# Reading a profilin minibinder, mutant by mutant

The target is profilin from Neopterygii: MSWDSYIDSLMAEGDVEDAAIVGCESGQESVWAASKGGLFATITQAETRALVSKDRSGLFAGGCTIAGMKCTVLRDALNSDGQNTMDIRTKASDKMPDTYCICVGKSHKGLVFLRGRKDTHGGKLNSKIFPIIEHLRKSGY

The starting minibinder: QELFENGKLTEEEFFYYYRLMLEEMKRGNRERAYEILDSKPDEELEKIDKHPELALEMIEEVERQ

This is the structural model for those sequences.
């Protein structure tokens, strides 16, 4: 089972424009795989550490950054057993005037990121990511 | 009980349904949760941006139940 095959599966239906799988264990934060041509290949260690931080109130108050895109947290159940997902939306900027939903799922060792095309609803991304996270967790990942 | 989304929710309406959505998610009723609060994303973003502490407080309250 390769990380690239997970990316292929996540990208298959056309509603997902960017996807990545990123290690989140302390000291080993790195992108394991990402969709070609997207921005998620550029997710940094600092961005990853912030998302898994114990300080959840800071994420809501200050937002977060993913692949250089400033974002607002809409829902946070990343550390909630049986959920392990987080729903996010990018903020408009001069360089990126449209906003996009992002969903993040957390396994034991990694984060899975999905960004939808414009107008893809976050609920669709969350429903897509959830079974992937359950599978990874059952596999020890 | 059905949610009709013809436009914008008020802040009170949004956070009322936001709380209900969080409760259904905790029960494992993911599909039902998104049916409860599946408003237009840009309008939801505005309400969360205005009141991030309220959103967090509701999440914490639901987790304690």
């Amino acid at each position: 089972m390769s990380w690239d095959s997970y990316i292929d599966s996540l990208m298959a239906e056309g509603d997902v424009e960017d996807a990545a799988i990123v290690g989140c264990e302390s000291g080993q934060e790195s992108v394991w795989a990402a969709s070609k041509g997207g921005l998620f290949a550029t997710i940094t260690q600092a961005e990853t550490r912030a998302l898994v931080s114990k300080d959840r109130s800071g994420l809501f108050a200050g937002g977060c950054t993913i692949a250089g895109m400033k974002c607002t947290v809409l829902r946070d159940a990343l550390n909630s057993d049986g959920q392990n997902t987080m729903d996010i939306r990018t903020k408009a900027s001069d360089k990126m005037p449209d906003t996009y939903c992002i969903c993040v799922g957390k396994s034991h060792k990694g984060l899975v990121f999905l960004r939808g095309r414009k107008d893809t609803h976050g609920g669709k991304l969350n429903s897509k990511i959830f079974p992937i996270i359950e599978h990874l967790r059952k596999s020890g990942y | 009980q059905e949610l009709f989304e013809n436009g914008k929710l008020t802040e009170e309406e949004f956070f009322y349904y936001y709380r209900l959505m969080l409760e259904e998610m905790k029960r494992g009723n993911r599909e039902r949760a998104y049916e409860i609060l599946d408003s237009k994303p840009d309008e939801e973003l505005e309400k969360i941006d205005k009141h991030p502490e309220l959103a967090l407080e509701m999440i914490e309250e639901v987790e304690r139940q």

Every structure and every effect on binding here comes from computational prediction, not measurement.

## 1. Leu37 and Pro52

The binder's Leu37, in helix 2, has no steady target contact, while Pro52, in helix 4, rests against target Phe60 and Ala61. Does changing leucine 37 to phenylalanine and proline 52 to valine weaken binding?

Prediction: Yes, greatly. The mutant cannot be placed reliably on profilin, so contacts offer no explanation. The starting design remains the baseline.

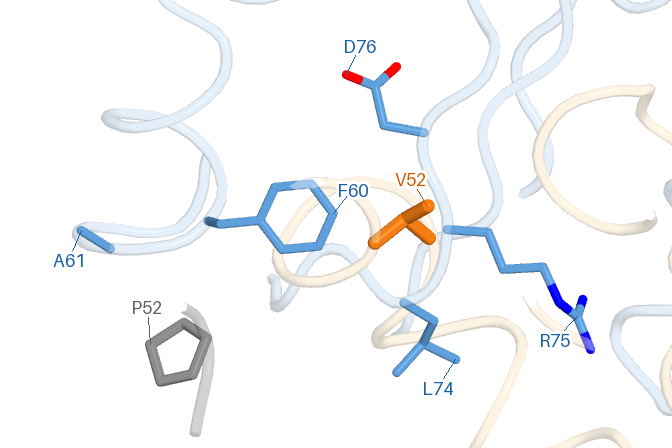
Proline 52 to valine, overlaid on the earlier pose near target Phe60 and Ala61, with the old side chain gray, the new orange and target residues blue. In every panel, a dashed line is a polar contact in that particular model; some don't hold up in repeat predictions, and the text doesn't count them.

## 2. Tyr18

In helix 1, Tyr18 hydrogen-bonds to the backbone of target Leu74. Which way does tyrosine 18 to serine push binding?

Prediction: Sharply downward. No dependable pose emerges. Serine keeps a hydroxyl but is probably too short to reach that backbone.

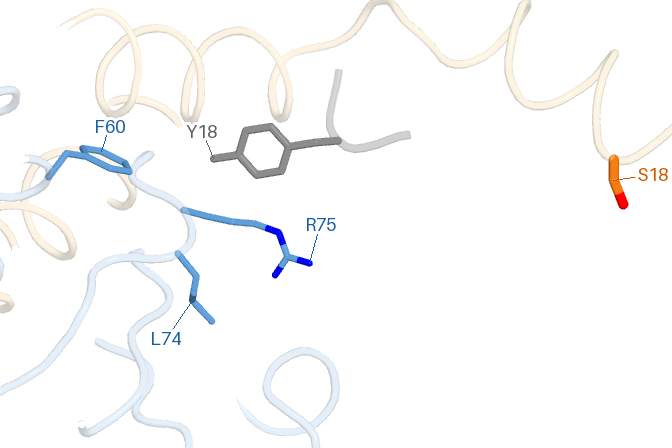
Tyrosine 18 to serine, overlaid on the earlier pose near target Phe60, Leu74 and Arg75.

## 3. Lys40

Lys40 sits in a binder loop without a lasting target contact. Before ordering lysine 40 to isoleucine, should we expect it to hurt?

Prediction: No, it helps greatly, and this becomes the baseline. Ile40 also lacks a steady partner, but binder Tyr34 gains a hydrogen bond to target Arg75, and Leu37 meets target Asp87. The benefit may be indirect, through the loop's shape.

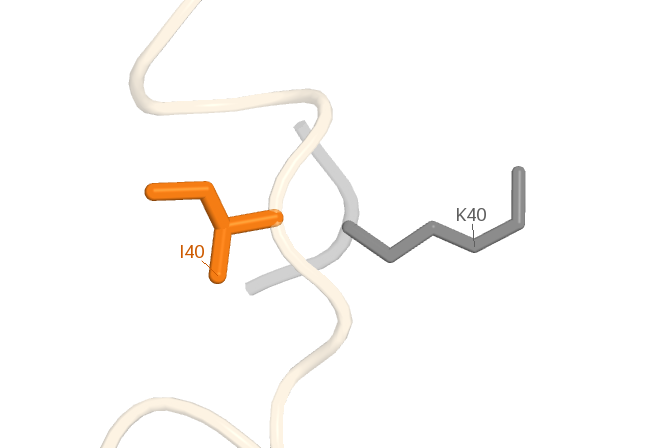
Lysine 40 to isoleucine, with no target residue close enough to draw.

## 4. Tyr34 and Leu37

In helix 2, Tyr34 hydrogen-bonds to target Arg75, Asp87 and Asn126, and Leu37 touches that same aspartate. Do tyrosine 34 to phenylalanine and leucine 37 to valine make a weaker binder?

Prediction: Yes, weaker. Phe34 keeps much of the packing but loses the hydrogen bonds, and Val37 only grazes target Leu74. Binder Asp38 also loses its backbone bonds to target Gly122 and Gly123. Either change could be responsible.

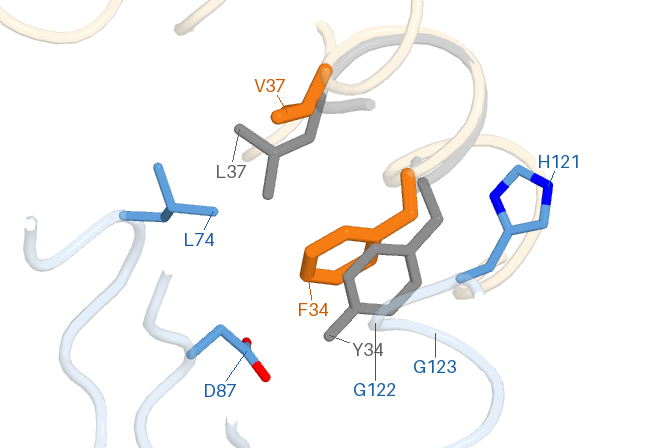
Tyrosine 34 to phenylalanine and leucine 37 to valine near target Leu74 and Asp87, with the old binder overlaid on the new pose.

## 5. Asp49 and Pro52

Asp49, in helix 3, hydrogen-bonds to target Thr72 and forms a salt bridge with target Lys91. Pro52 meets target Phe60 and Ala61. Where do aspartate 49 to tyrosine and proline 52 to valine send binding?

Prediction: Far downward. Tyr49 hydrogen-bonds to both partners but lacks the charge for a salt bridge. Val52 keeps proline's contacts, while binder Ala55 leaves target Phe60. Losing either the charge or proline's rigidity may matter.

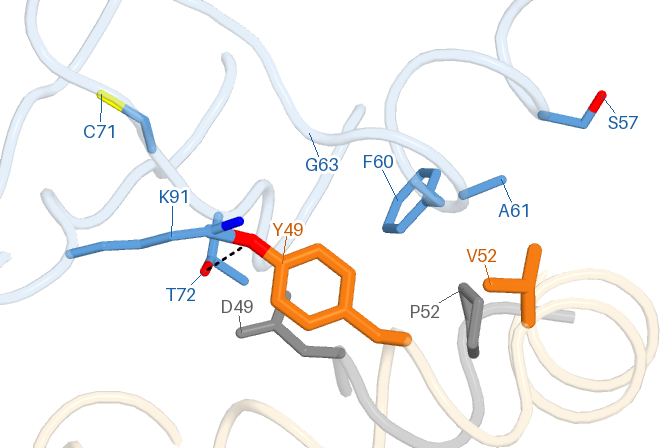
Aspartate 49 to tyrosine and proline 52 to valine, with target Phe60, Ala61, Thr72 and Lys91.

## 6. Leu37 and Ile59

Leu37 touches target Asp87, and Ile59, in helix 4, touches target Phe60. Would leucine 37 to methionine and isoleucine 59 to methionine hurt binding?

Prediction: No, they help, and both enter the baseline. Met37 spans target Leu74, Arg75 and Asp87, and its backbone bonds to target Arg89. Met59 reaches target Phe60 and Asp76. These flexible side chains may follow the surface more closely.

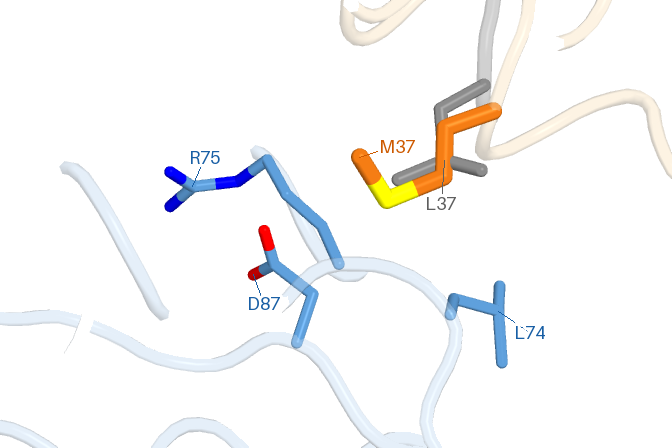
Leucine 37 to methionine, with target Leu74, Arg75 and Asp87.

## 7. Met25 and Arg30

Met25, in helix 1, lies against target Arg75. Arg30, in helix 2, hydrogen-bonds to target Gly123 and Asn126. Is binding weaker with methionine 25 to tyrosine and arginine 30 to tyrosine?

Prediction: Not weaker, just about equivalent, so the baseline stands. Tyr25 hydrogen-bonds to target Arg75, Gln83, Thr85 and Asn126, while Tyr30 merely brushes target Gln83. Gains and losses may cancel.

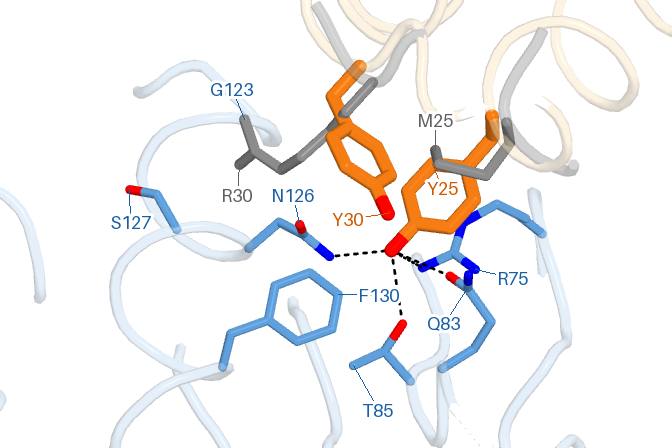
Methionine 25 and arginine 30 to tyrosine, with target Arg75, Gln83, Thr85 and Asn126.

## 8. Glu63

Glu63, late in helix 4, skims target Ser80. In which direction does glutamate 63 to arginine move binding?

Prediction: It stays roughly put, and the change is not kept. Arg63 makes the same faint contact, suggesting that charge matters little here.

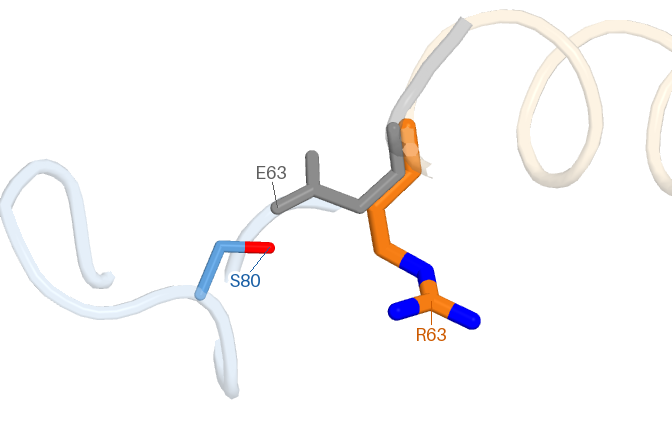
Glutamate 63 to arginine, beside target Ser80.

## 9. Met37 and Asp49

Met37 covers target Leu74, Arg75 and Asp87, and Asp49 pairs with target Lys91. Is there a cost to methionine 37 to leucine and aspartate 49 to glutamate?

Prediction: No, binding improves, giving a new baseline. The restored Leu37 touches target Leu74 and Asp87. Glu49 keeps the salt bridge and adds packing and a hydrogen bond with target Thr72. Its extra reach plausibly helps, though neither change is tested alone.

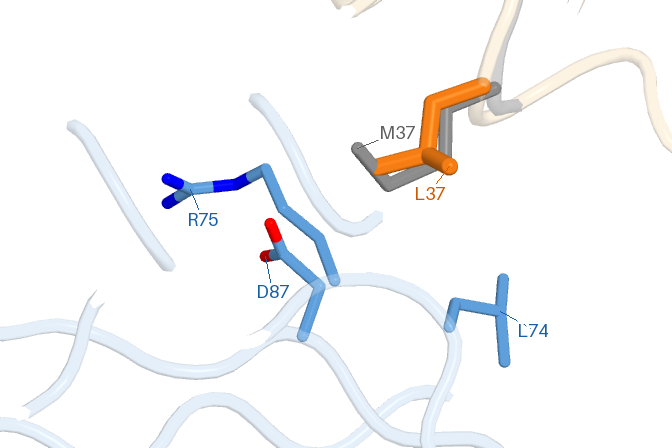
Methionine 37 to leucine, with target Leu74, Arg75 and Asp87.

## 10. Arg30 and Ile48

Arg30 hydrogen-bonds to target Asn126, and Ile48, in helix 3, leans on target Phe60. Do arginine 30 to serine and isoleucine 48 to histidine weaken binding?

Prediction: Yes, severely. Ser30 has no steady partner. His48 still meets target Phe60 and bonds to the backbone of target Val73. Arginine's lost reach, or a polar ring in a greasy patch, could explain the drop.

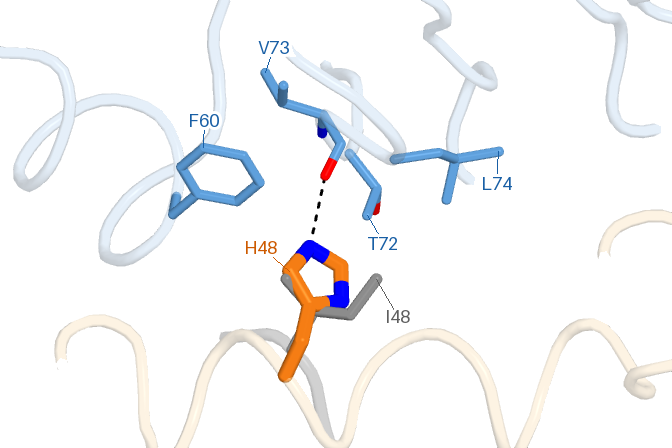
Isoleucine 48 to histidine, with target Phe60, Thr72, Val73 and Leu74.

## 11. Tyr18 and Met59

Tyr18 bonds to the backbone of target Leu74, while Met59 now only grazes target Asp76. Which way do tyrosine 18 to glutamate and methionine 59 to arginine push binding?

Prediction: Steeply downward. Arg59 lies against target Phe60, but Glu18 loses the backbone bond. Mutant 2 makes the missing tyrosine the likelier cause.

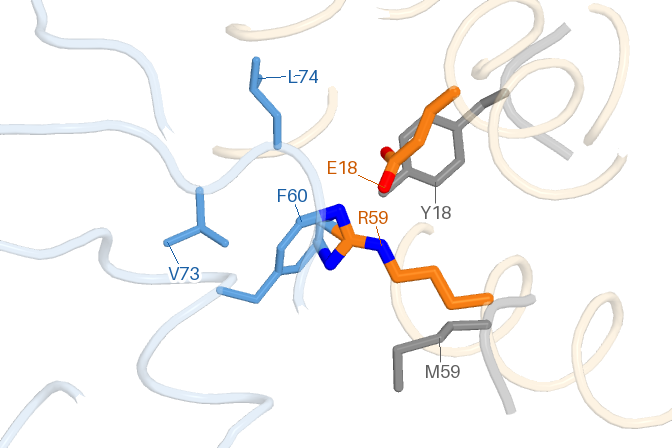
Methionine 59 to arginine and tyrosine 18 to glutamate near target Phe60 and Leu74, with the old binder overlaid on the new pose.

## 12. Met25 and Ala55

Met25 touches target Arg75, and Ala55, in helix 4, touches target Phe60. Would binding suffer from methionine 25 to tryptophan and alanine 55 to leucine?

Prediction: No, the pair is essentially neutral and is not kept. Trp25 adds a hydrogen bond to target Gln83, and Leu55 retains alanine's partner. The extra bulk brings no apparent net benefit.

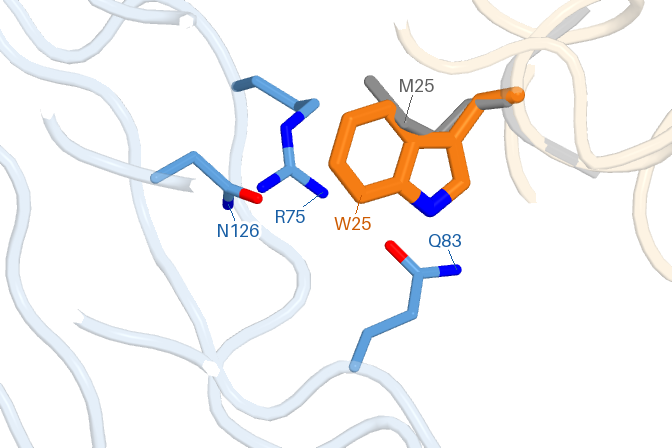
Methionine 25 to tryptophan, with target Arg75, Gln83 and Asn126.

## 13. Leu45 and Met59

Leu45, in helix 3, contacts target Thr72, Leu74 and Arg89, and Met59 brushes target Asp76. Do leucine 45 to threonine and methionine 59 to threonine give a weaker binder?

Prediction: Stronger, in fact, and both join the baseline. Thr45 keeps only target Leu74, Thr59 skims target Phe60 and Asp76, and binder Ile48 regains target Leu74. Smaller side chains may let neighbours settle, but the contacts do not clearly explain the gain.

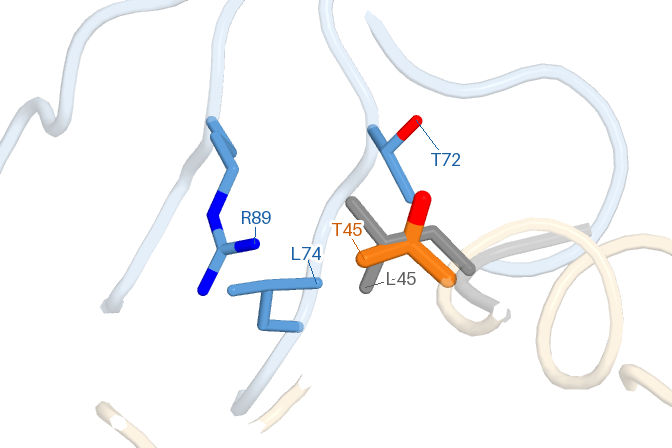
Leucine 45 to threonine, with target Thr72, Leu74 and Arg89.

## 14. Ala55

The methyl group of Ala55 rests on target Phe60. Where does alanine 55 to glycine take binding?

Prediction: Downward. Gly55 scarcely reaches the ring. Removing the methyl probably costs hydrophobic contact and may loosen the helix.

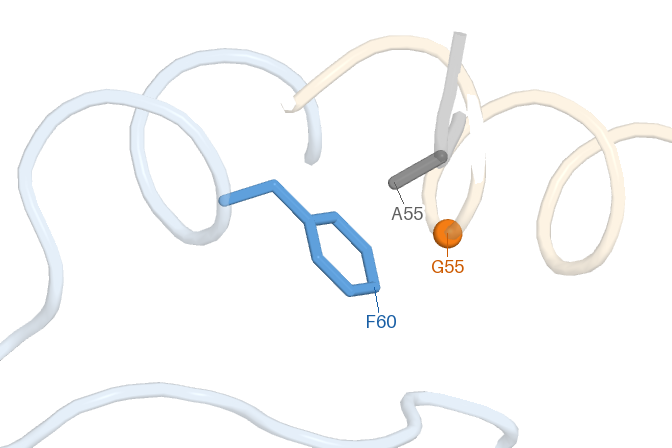
Alanine 55 to glycine, beside target Phe60.

## 15. Tyr34

Tyr34 still hydrogen-bonds to target Arg75, Asp87 and Asn126. Before tyrosine 34 to leucine goes on an order sheet, does it hurt?

Prediction: No, it is about neutral, and tyrosine stays. Leu34 sits against target Gly123 and Asn126 without those bonds, suggesting that they add little overall, perhaps because water can replace them.

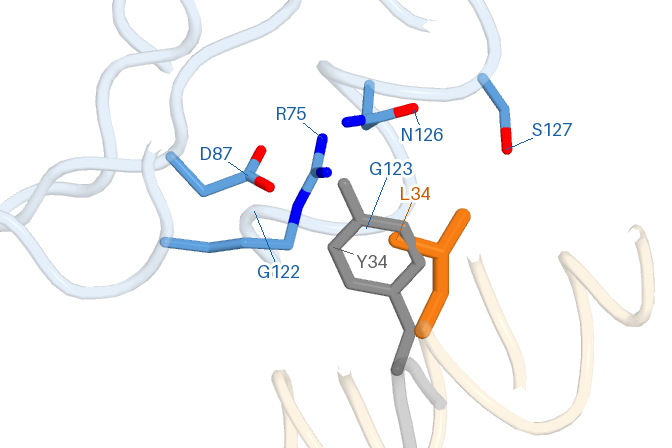
Tyrosine 34 to leucine, with target Arg75, Asp87, Gly123 and Asn126.

## 16. Leu22 and Ala55

Leu22, in helix 1, lightly touches target Arg75, and Ala55 meets target Phe60. Is binding weaker after leucine 22 to methionine and alanine 55 to leucine?

Prediction: Yes, weaker. Met22 finds no steady partner, Leu55 stays on the ring, and binder Arg30 loses its bond to target Asn126. Leu55 also appears in the neutral mutant 12, so the cause is unclear.

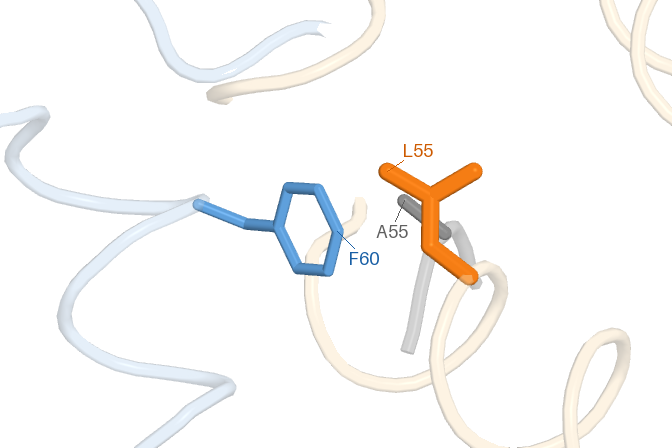
Alanine 55 to leucine, beside target Phe60.

## 17. Tyr34 and Thr59

Tyr34 bonds to target Arg75, Asp87 and Asn126, and Thr59 skims target Phe60 and Asp76. Which way do tyrosine 34 to threonine and threonine 59 to histidine move binding?

Prediction: Hardly anywhere, so the baseline holds. Thr34 touches only target Gly123, while His59 contacts both of threonine's neighbours and bonds to the backbone of target Asp76. The changes may offset each other, or both may matter little.

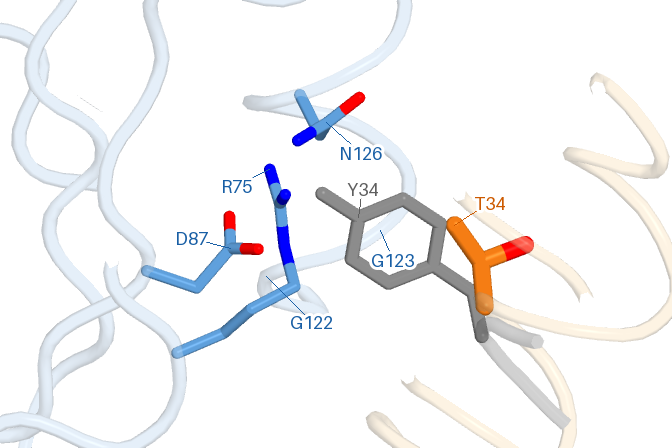
Tyrosine 34 to threonine, with target Arg75, Asp87, Gly123 and Asn126.

## What this profilin wants from a binder

Mutant 13 ranks highest, with a confidently modelled interface and far better predicted binding than the start. It carries lysine 40 to isoleucine, leucine 45 to threonine, aspartate 49 to glutamate and isoleucine 59 to threonine.

Its sequence: QELFENGKLTEEEFFYYYRLMLEEMKRGNRERAYEILDSIPDEETEKIEKHPELALEMTEEVERQ

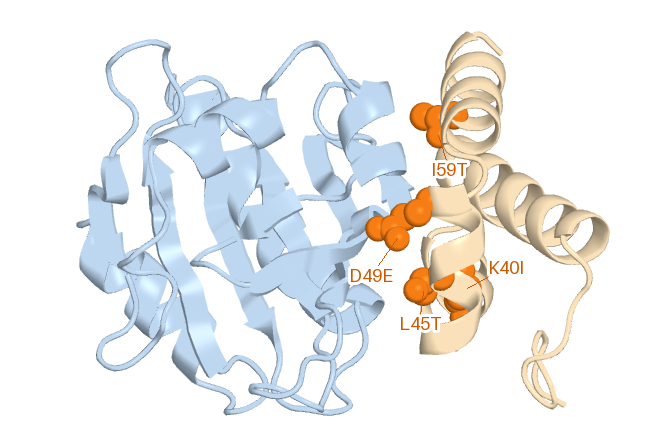
The final complex, with the target pale blue, the binder pale orange and side chains that differ from the start as orange spheres.

The predictions favor a binder whose Tyr18 reaches the backbone of target Leu74, and whose nonpolar Ile48, Pro52, Ala55 and Leu56 surround target Phe60. Acidic side chains meet the target's positive charges: Glu49 pairs with target Lys91, and Asp42, never varied, with target Arg89. Isoleucine is strongly preferred to lysine at loop position 40. Support for binder Arg30, Leu37, Thr45, Ile48, Glu49, Pro52 and Thr59 comes only from paired changes.

Binder positions 34 and 63 look tolerant, and aromatic residues at 25 bring no net gain in the pairs tried. The predictions argue against replacing Tyr18 or putting glycine at 55 and, less directly, against Val52, His48 and Tyr49.